# Editing a minibinder against a Bacteroidota outer membrane protein

The target is an outer membrane protein beta-barrel domain-containing protein from Bacteroidota.

Target sequence: MKKLLTILGFLSFFALNSTEVKAQNYGTSLGLGLDFGDGRTFVGPSVRHHFSRNTALQAEVLFGGHTTVIQGFLQYAAPVKGAKGLEWYLGGGPKFQIYDRDRFFFVDDSYTAVYLVPMVGIDYKIQGAPLAIAFDWRPSIYIGDNRFLDSQPGRFGLGFRFTL

Starting binder: YAIISIIFEIIIYFFDDDALDIVYDTFALFIPIIEKISDSEEAREAIRLIRQLMRILEEKKRRRRRRRRRRRRRRRRRRRRRRRRRIIP

Predicted complex (target, then binder):
């Protein structure tokens, strides 16, 4: 469709203009994410992208034990006044926690727990280095009726991401 | 960049071998992605920093392998000394 090519061209112009005028401190970062607190610790790739001055998207695929966490967050982000390189963010999104078993040993049930995860945190872009460090509170609200699963208010995130 | 290396070492200090492998693979995955997405000076600096941190991870894994070998030798020596003491008297 010609309309799709036009939209992609428009997005390319926004990307070029965005590099001229950075949102707060950086446009895109990718690196390491850590999700920890009450229970298991997960670690894996993490990407955070500002697609406007105050809107960011963060996506993570984390691993720990025999469990994989796939989560995404839509965030409102703003600079902290008087603190160069520092911004705060508020947002939330879905979390899919996938419990896997070795399927060669009579267990064919992988189970996916779905959570809704609000979050609030800070992201600090280190001046003079292509690195941002982030910390957030990301409680998990269980979406389901499995009586052996419950919401997890004591979850926290740490980001160690390289800025582009 | 020395400070960044120290912060990174602190973060990974408590990671087990599986977590260190995940971190290494994550960094290795991101280098070609960064090269494809951006040609800026900041992106080139990010790649250099990533490679530096990957070297730190490799050295930490080597140190853990050496420490495990030393601990195995110490336990064998302790067990041999305990058996000799029991046998003699």
């Amino acid at each position: 469709m010609k309309k799709l090519l036009t939209i992609l061209g428009f997005l390319s112009f926004f990307a070029l203009n965005s590099t001229e005028v950075k949102a707060q401190n950086y446009g895109t970062s990718l690196g390491l994410g850590l999700d920890f607190g009450d229970g298991r610790t997960f670690v894996g790739p993490s990407v955070r992208h500002h697609f406007s001055r105050n809107t960011a998207l963060q996506a993570e695929v984390l691993f720990g034990g025999h469990t994989t966490v796939i989560q995404g967050f839509l965030q409102y982000a703003a600079p902290v006044k008087g603190a160069k390189g520092l911004e705060w963010y508020l947002g939330g999104g879905p979390k899919f926690q996938i419990y896997d078993r070795d399927r060669f040993f009579f267990v064919d049930d992988s189970y996916t727990a779905v959570y809704l995860v609000p979050m609030v945190g800070i992201d600090y872009k280190i001046q003079g280095a292509p690195l941002a460090i982030a910390f957030d509170w990301r409680p998990s609200i269980y979406i389901g009726d499995n009586r052996f699963l419950d919401s997890q208010p004591g979850r926290f995130g740490l980001g160690f991401r390289f800025t582009l | 960049y020395a400070i960044i290396s120290i912060i990174f070492e602190i973060i990974i200090y408590f990671f087990d071998d599986d977590a260190l492998d995940i971190v290494y693979d994550t960094f290795a995955l991101f280098i070609p992605i960064i090269e494809k997405i951006s040609d800026s000076e900041e992106a080139r600096e990010a790649i250099r920093l990533i490679r530096q941190l990957m070297r730190i991870l490799e050295e930490k894994k080597r140190r853990r392998r050496r420490r495990r070998r030393r601990r195995r030798r110490r336990r064998r020596r302790r067990r041999r000394r305990r058996r000799r003491r029991r046998i003699i008297p």

All structures and effects on binding described here are computed, not measured.

1. What do A19->N and L29->I do in the binder's second helix? Together they are predicted to improve binding over the starting design. A19 only grazes target V43, whereas N19 rests against it, and I29 reaches target L4 and I7 where leucine has no stable partner. Binder I7, I11 and F15 also gain contacts. Fuller packing probably helps, though neither edit is tested alone. This design becomes the template, the best so far and the base for further edits until another beats it.

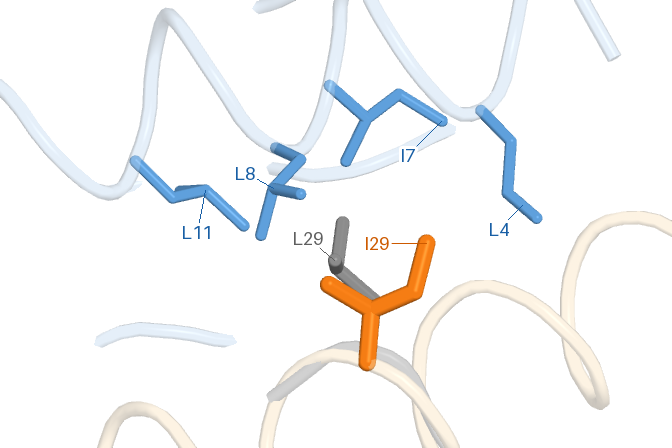
L29->I beside target L4, I7, L8 and L11, with the old binder overlaid on the new pose (old side chain gray, new orange, target residues blue). In every panel, a dashed line is a polar contact in that particular model; the text counts only contacts that most of the models share.

2. How does F27->L in helix 2 fare? It is predicted to be deleterious. Leucine keeps the contact with target F162 and adds target L32, but binder I37 loses target L164. The aromatic ring may suit F162 better than a smaller aliphatic group does, and the template keeps F27.

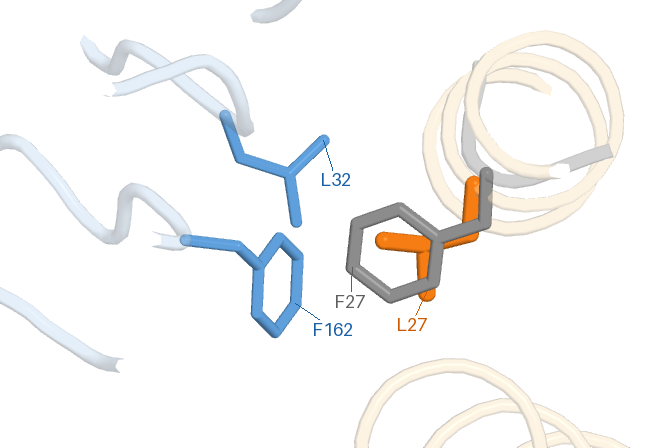
F27->L with target L32 and F162.

3. What follows from E45->Q and L49->I in helix 3? Predicted binding is essentially unchanged, and neither edit is kept. Q45 lies against target P130 as glutamate does, while I49 retains target F162 and adds P130. Gains may be offset by losses, which include the hydrogen bond from binder E42 to target T163.

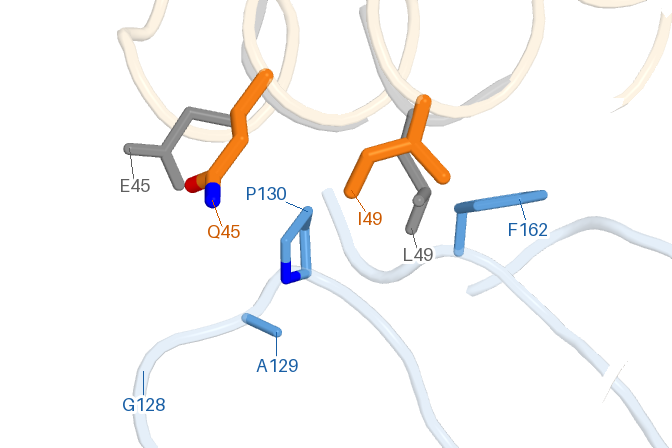
E45->Q and L49->I near target P130 and F162.

4. What if I4->L in helix 1 is paired with L49->W? The design is a poorer predicted binder than the template. Binder position 4 loses its hold on target L131. W49 adds target A129 and P130 to its F162 contact, but binder L53 loses target F160 and binder I11 loses target L158. The new loop contacts may not repay the lost strand packing.

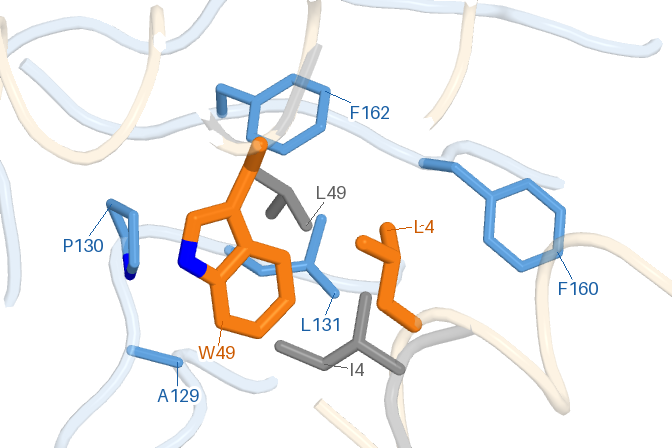
I4->L and L49->W among target A129, P130, L131, F160 and F162.

5. How do F8->L and E45->P affect binding? They are expected to reduce affinity greatly. In the template, F8 meets target F160 and E45 meets target P130; the edited binder cannot be placed reliably. Losing an aromatic ring could be responsible, as could putting proline, which lacks a backbone hydrogen-bond donor, into helix 3.

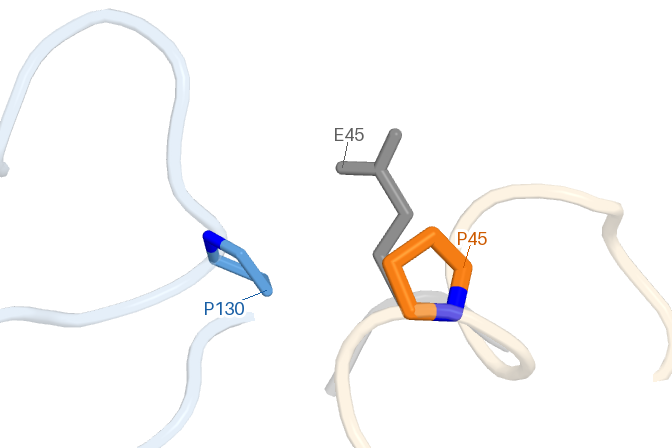
E45->P with target P130.

6. What comes of I29->A and I37->T in helix 2? Predicted binding is sharply reduced. I29 touches target L4 and I7, and I37 touches target A15 and L164, but neither replacement holds a steady contact. One or both sites probably need more hydrophobic bulk than these small residues offer.

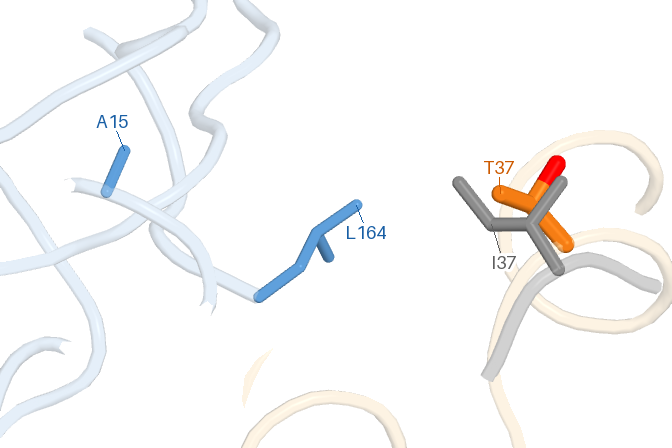
I37->T with target A15 and L164.

7. What happens with F30->A and E45->Q? The pair is predicted to be beneficial, and both edits enter the template. F30 contacts target L11, L30, G31 and P45, whereas alanine only brushes L11 and L30; Q45 stays on target P130. Meanwhile binder T26 and F27 gain target L32, and binder I29 gains target L8. Removing the ring may let helix 2 settle more closely, although the two edits' effects are not separated.

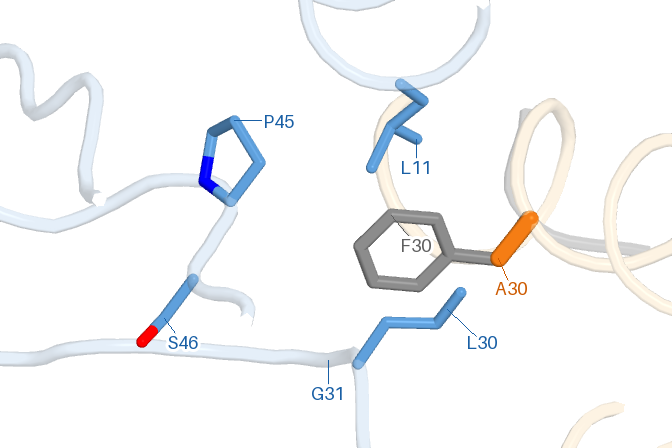
F30->A near target L11, L30, G31 and P45.

8. What is the effect of I37->H with L53->W? They are predicted to impair binding severely. H37 keeps the isoleucine's partners, adds target S18 and hydrogen-bonds to the backbone of target A15. W53, in helix 3, keeps target F162 but trades F160 for L131. Binder I7, F8 and F27 each lose a strand contact, which suggests that the bulkier residues disturb packing worth more than the new contacts.

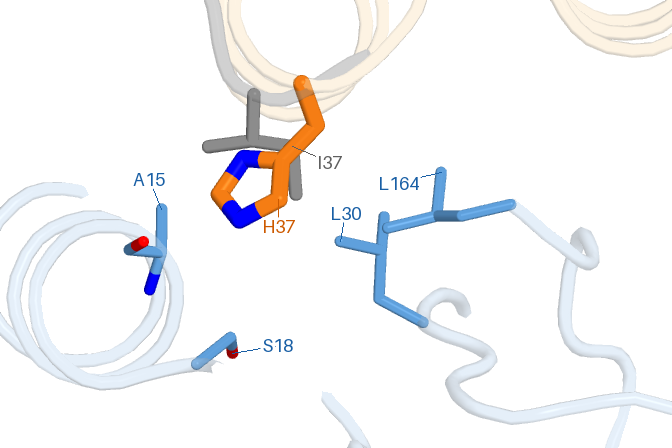
I37->H near target A15, S18, L30 and L164.

9. How does I4->M compare with the template? It is expected to reduce affinity. Methionine still touches target L131 and also reaches A129, while binder L49 loses target P130. A flexible, unbranched chain may fit this part of helix 1 less well than compact isoleucine.

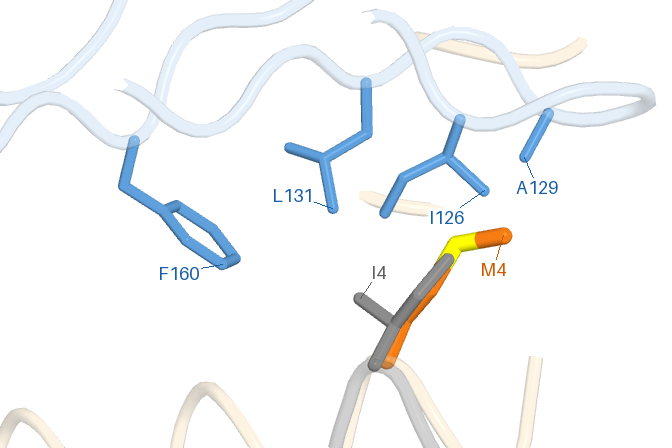
I4->M with target I126, A129, L131 and F160.

10. What do I11->M and A46->W do together? They are predicted to be strongly deleterious. In the template, I11 lies on target L158 and F160, and A46 sits against target P130. No dependable bound arrangement emerges after the edits. Tryptophan may be too large for the alanine's space, but methionine could also contribute.

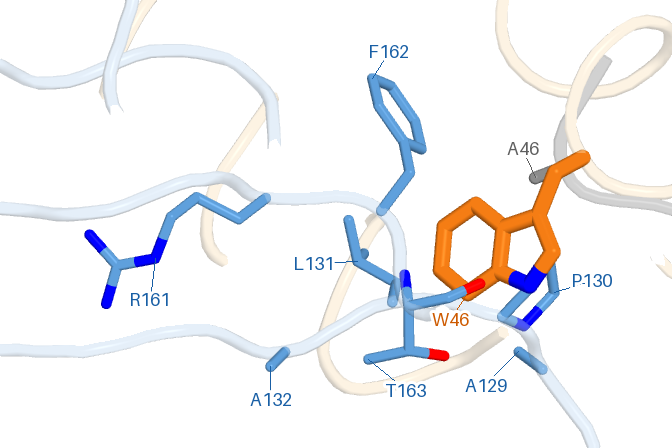
A46->W overlaid on the template's pose, near target P130, L131, F162 and T163.

11. What if F27->L accompanies I29->L? This is a much poorer predicted binder, and its position on the target is uncertain. The template's F27 contacts target L32 and F162, and its I29 contacts L4, I7, L8 and L11 along the target's helix. F27->L alone costs less on an earlier template in design 2, so side-chain shape at position 29 may matter too.

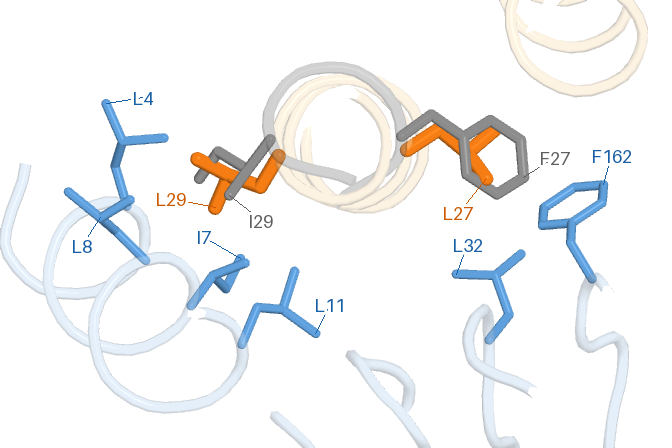
F27->L and I29->L overlaid on the template's pose, with target L4, I7, L8, L11, L32 and F162.

12. How does the binder respond to I4->Y and F27->S? Predicted binding is greatly reduced, leaving no trustworthy pose to inspect. Tyrosine may crowd the site where I4 meets target L131, and small, polar serine is unlikely to replace a ring against target L32 and F162. Either could explain the result.

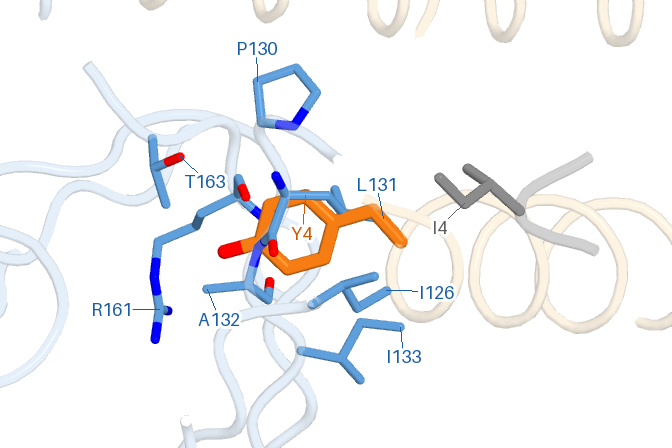
I4->Y overlaid on the template's pose, near target I126, P130, L131 and I133.

13. What does F15->W do in the loop after helix 1? It is predicted to impair binding markedly. Both rings contact target L34 and V43, so their partners do not explain the difference. Elsewhere binder Y1 gains target P130, binder L49 loses it, and binder I7 loses target I133. The larger ring perhaps shifts the whole binder.

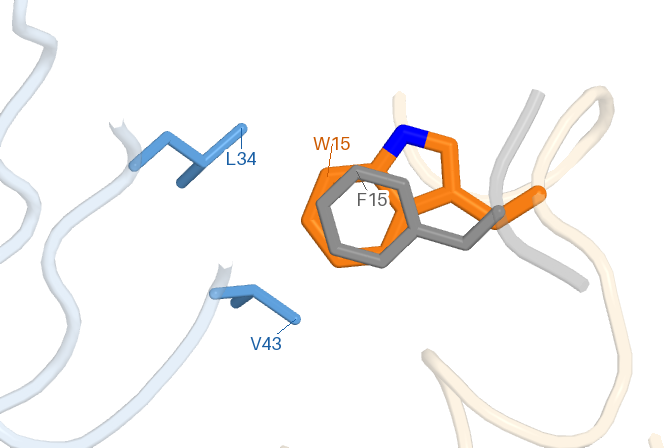
F15->W with target L34 and V43.

14. What about T26->D in helix 2? It is expected to reduce affinity substantially. Threonine nestles against target L32 and P45, while the aspartate design has no reliable placement. Burying a negative charge against this nonpolar surface is probably costly.

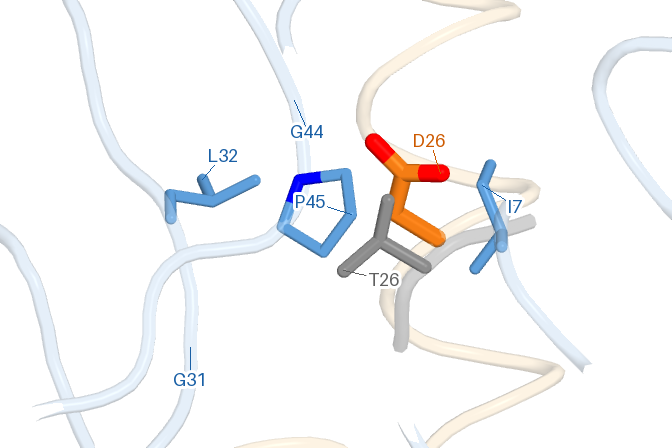
T26->D overlaid on the template's pose, near target I7, L32 and P45.

15. What does F8->L do on its own? It is predicted to be highly deleterious. Leucine loses the contact with target F160, as does binder L53, although binder I7 picks it up. Position 8 seems to need the ring's reach and flat face, and this edit may account for much of the result in design 5.

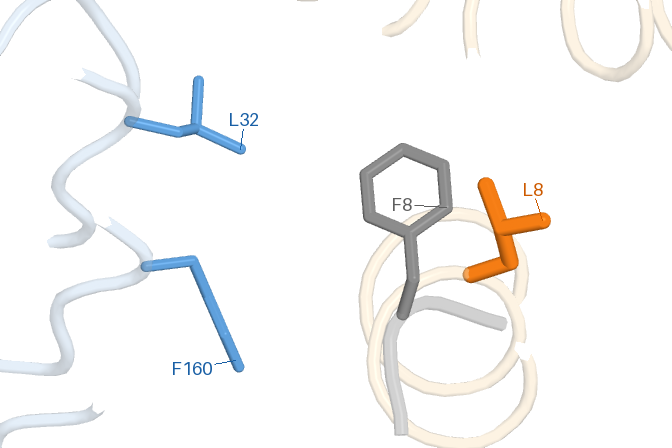
F8->L with target L32 and F160.

16. How does Y1->Q at the binder's N-terminus fare? It is expected to enhance affinity greatly, and it joins the template. Tyrosine only skims target A129 and P130, and glutamine has no lasting contact, while binder I11 gains target L34. Removing the ring may let helix 1 seat better, but the contacts do not explain so large an effect.

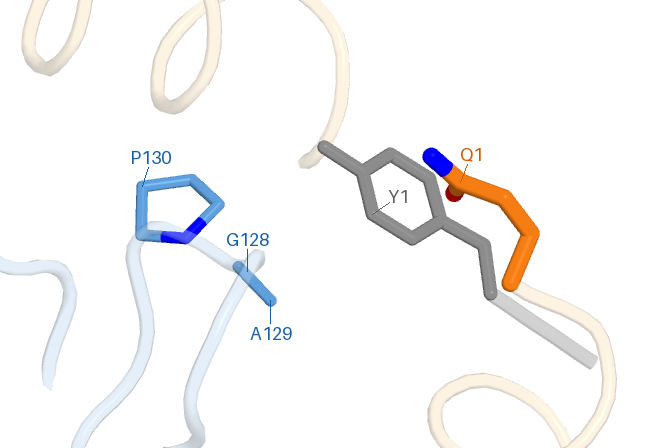
Y1->Q near target G128, A129 and P130.

17. What results from I4->V? It is predicted to be about neutral, so the template keeps I4. Valine touches target L131 just as isoleucine does. Both branch at the beta carbon, which may be why valine is tolerated while the designs with methionine, leucine or tyrosine here lose ground, the latter two alongside other edits.

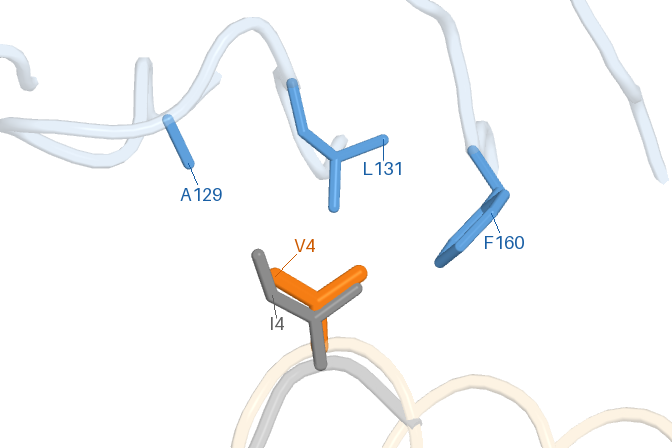
I4->V with target A129, L131 and F160.

18. What do P32->D and E42->R bring? Predicted binding is reduced, and the template stands. Binder position 32 has no steady target partner either way. E42 forms a salt bridge with target K125, hydrogen-bonds to T163 and touches P130 and L164; arginine replaces these with a hydrogen bond to the L164 backbone. Reversing the charge near a lysine is a plausible cause, though an effect of P32->D on helix 2 is not excluded.

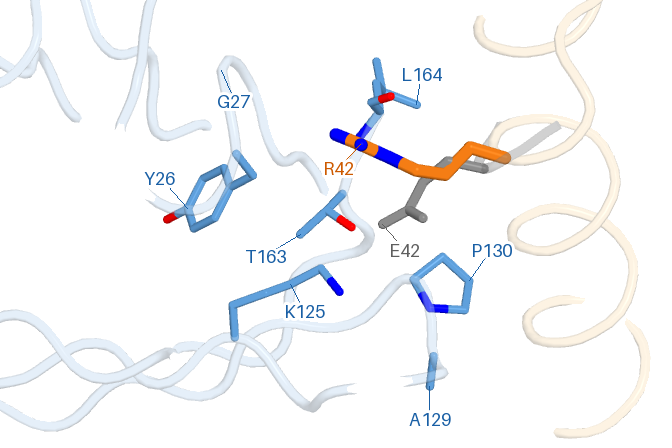
E42->R near target K125, P130, T163 and L164.

The best design overall is design 16, a far better predicted binder than the start, with a confidently modelled interface. It carries Y1->Q, A19->N, L29->I, F30->A and E45->Q.

Final binder: QAIISIIFEIIIYFFDDDNLDIVYDTFAIAIPIIEKISDSEEARQAIRLIRQLMRILEEKKRRRRRRRRRRRRRRRRRRRRRRRRRIIP

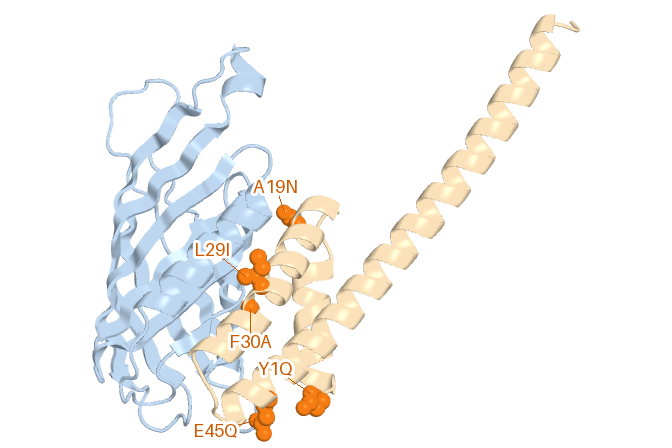
The final complex, with the target pale blue, the binder pale orange and side chains that differ from the start as orange spheres.

The predictions favor a largely hydrophobic binder face with closely fitted side chains. Single edits support phenylalanine at binder position 8 against target F160, at 15 against target L34 and V43, and at 27 against target L32 and F162. They also support isoleucine or valine at 4 against target L131, and uncharged threonine at 26 against target L32 and P45. Paired edits suggest, less firmly, isoleucine at binder positions 11, 29 and 37, asparagine at 19, alanine at 30 and 46, leucine at 53, and glutamate at 42 opposite target K125.

More bulk is no guarantee of better predicted binding: glutamine is favored over tyrosine at binder position 1, and every design that adds tryptophan falls behind. The predictions also argue against shrinking the binder's F8 or F27 and placing aspartate at 26, and, more tentatively, against a positive charge at 42 or proline at 45.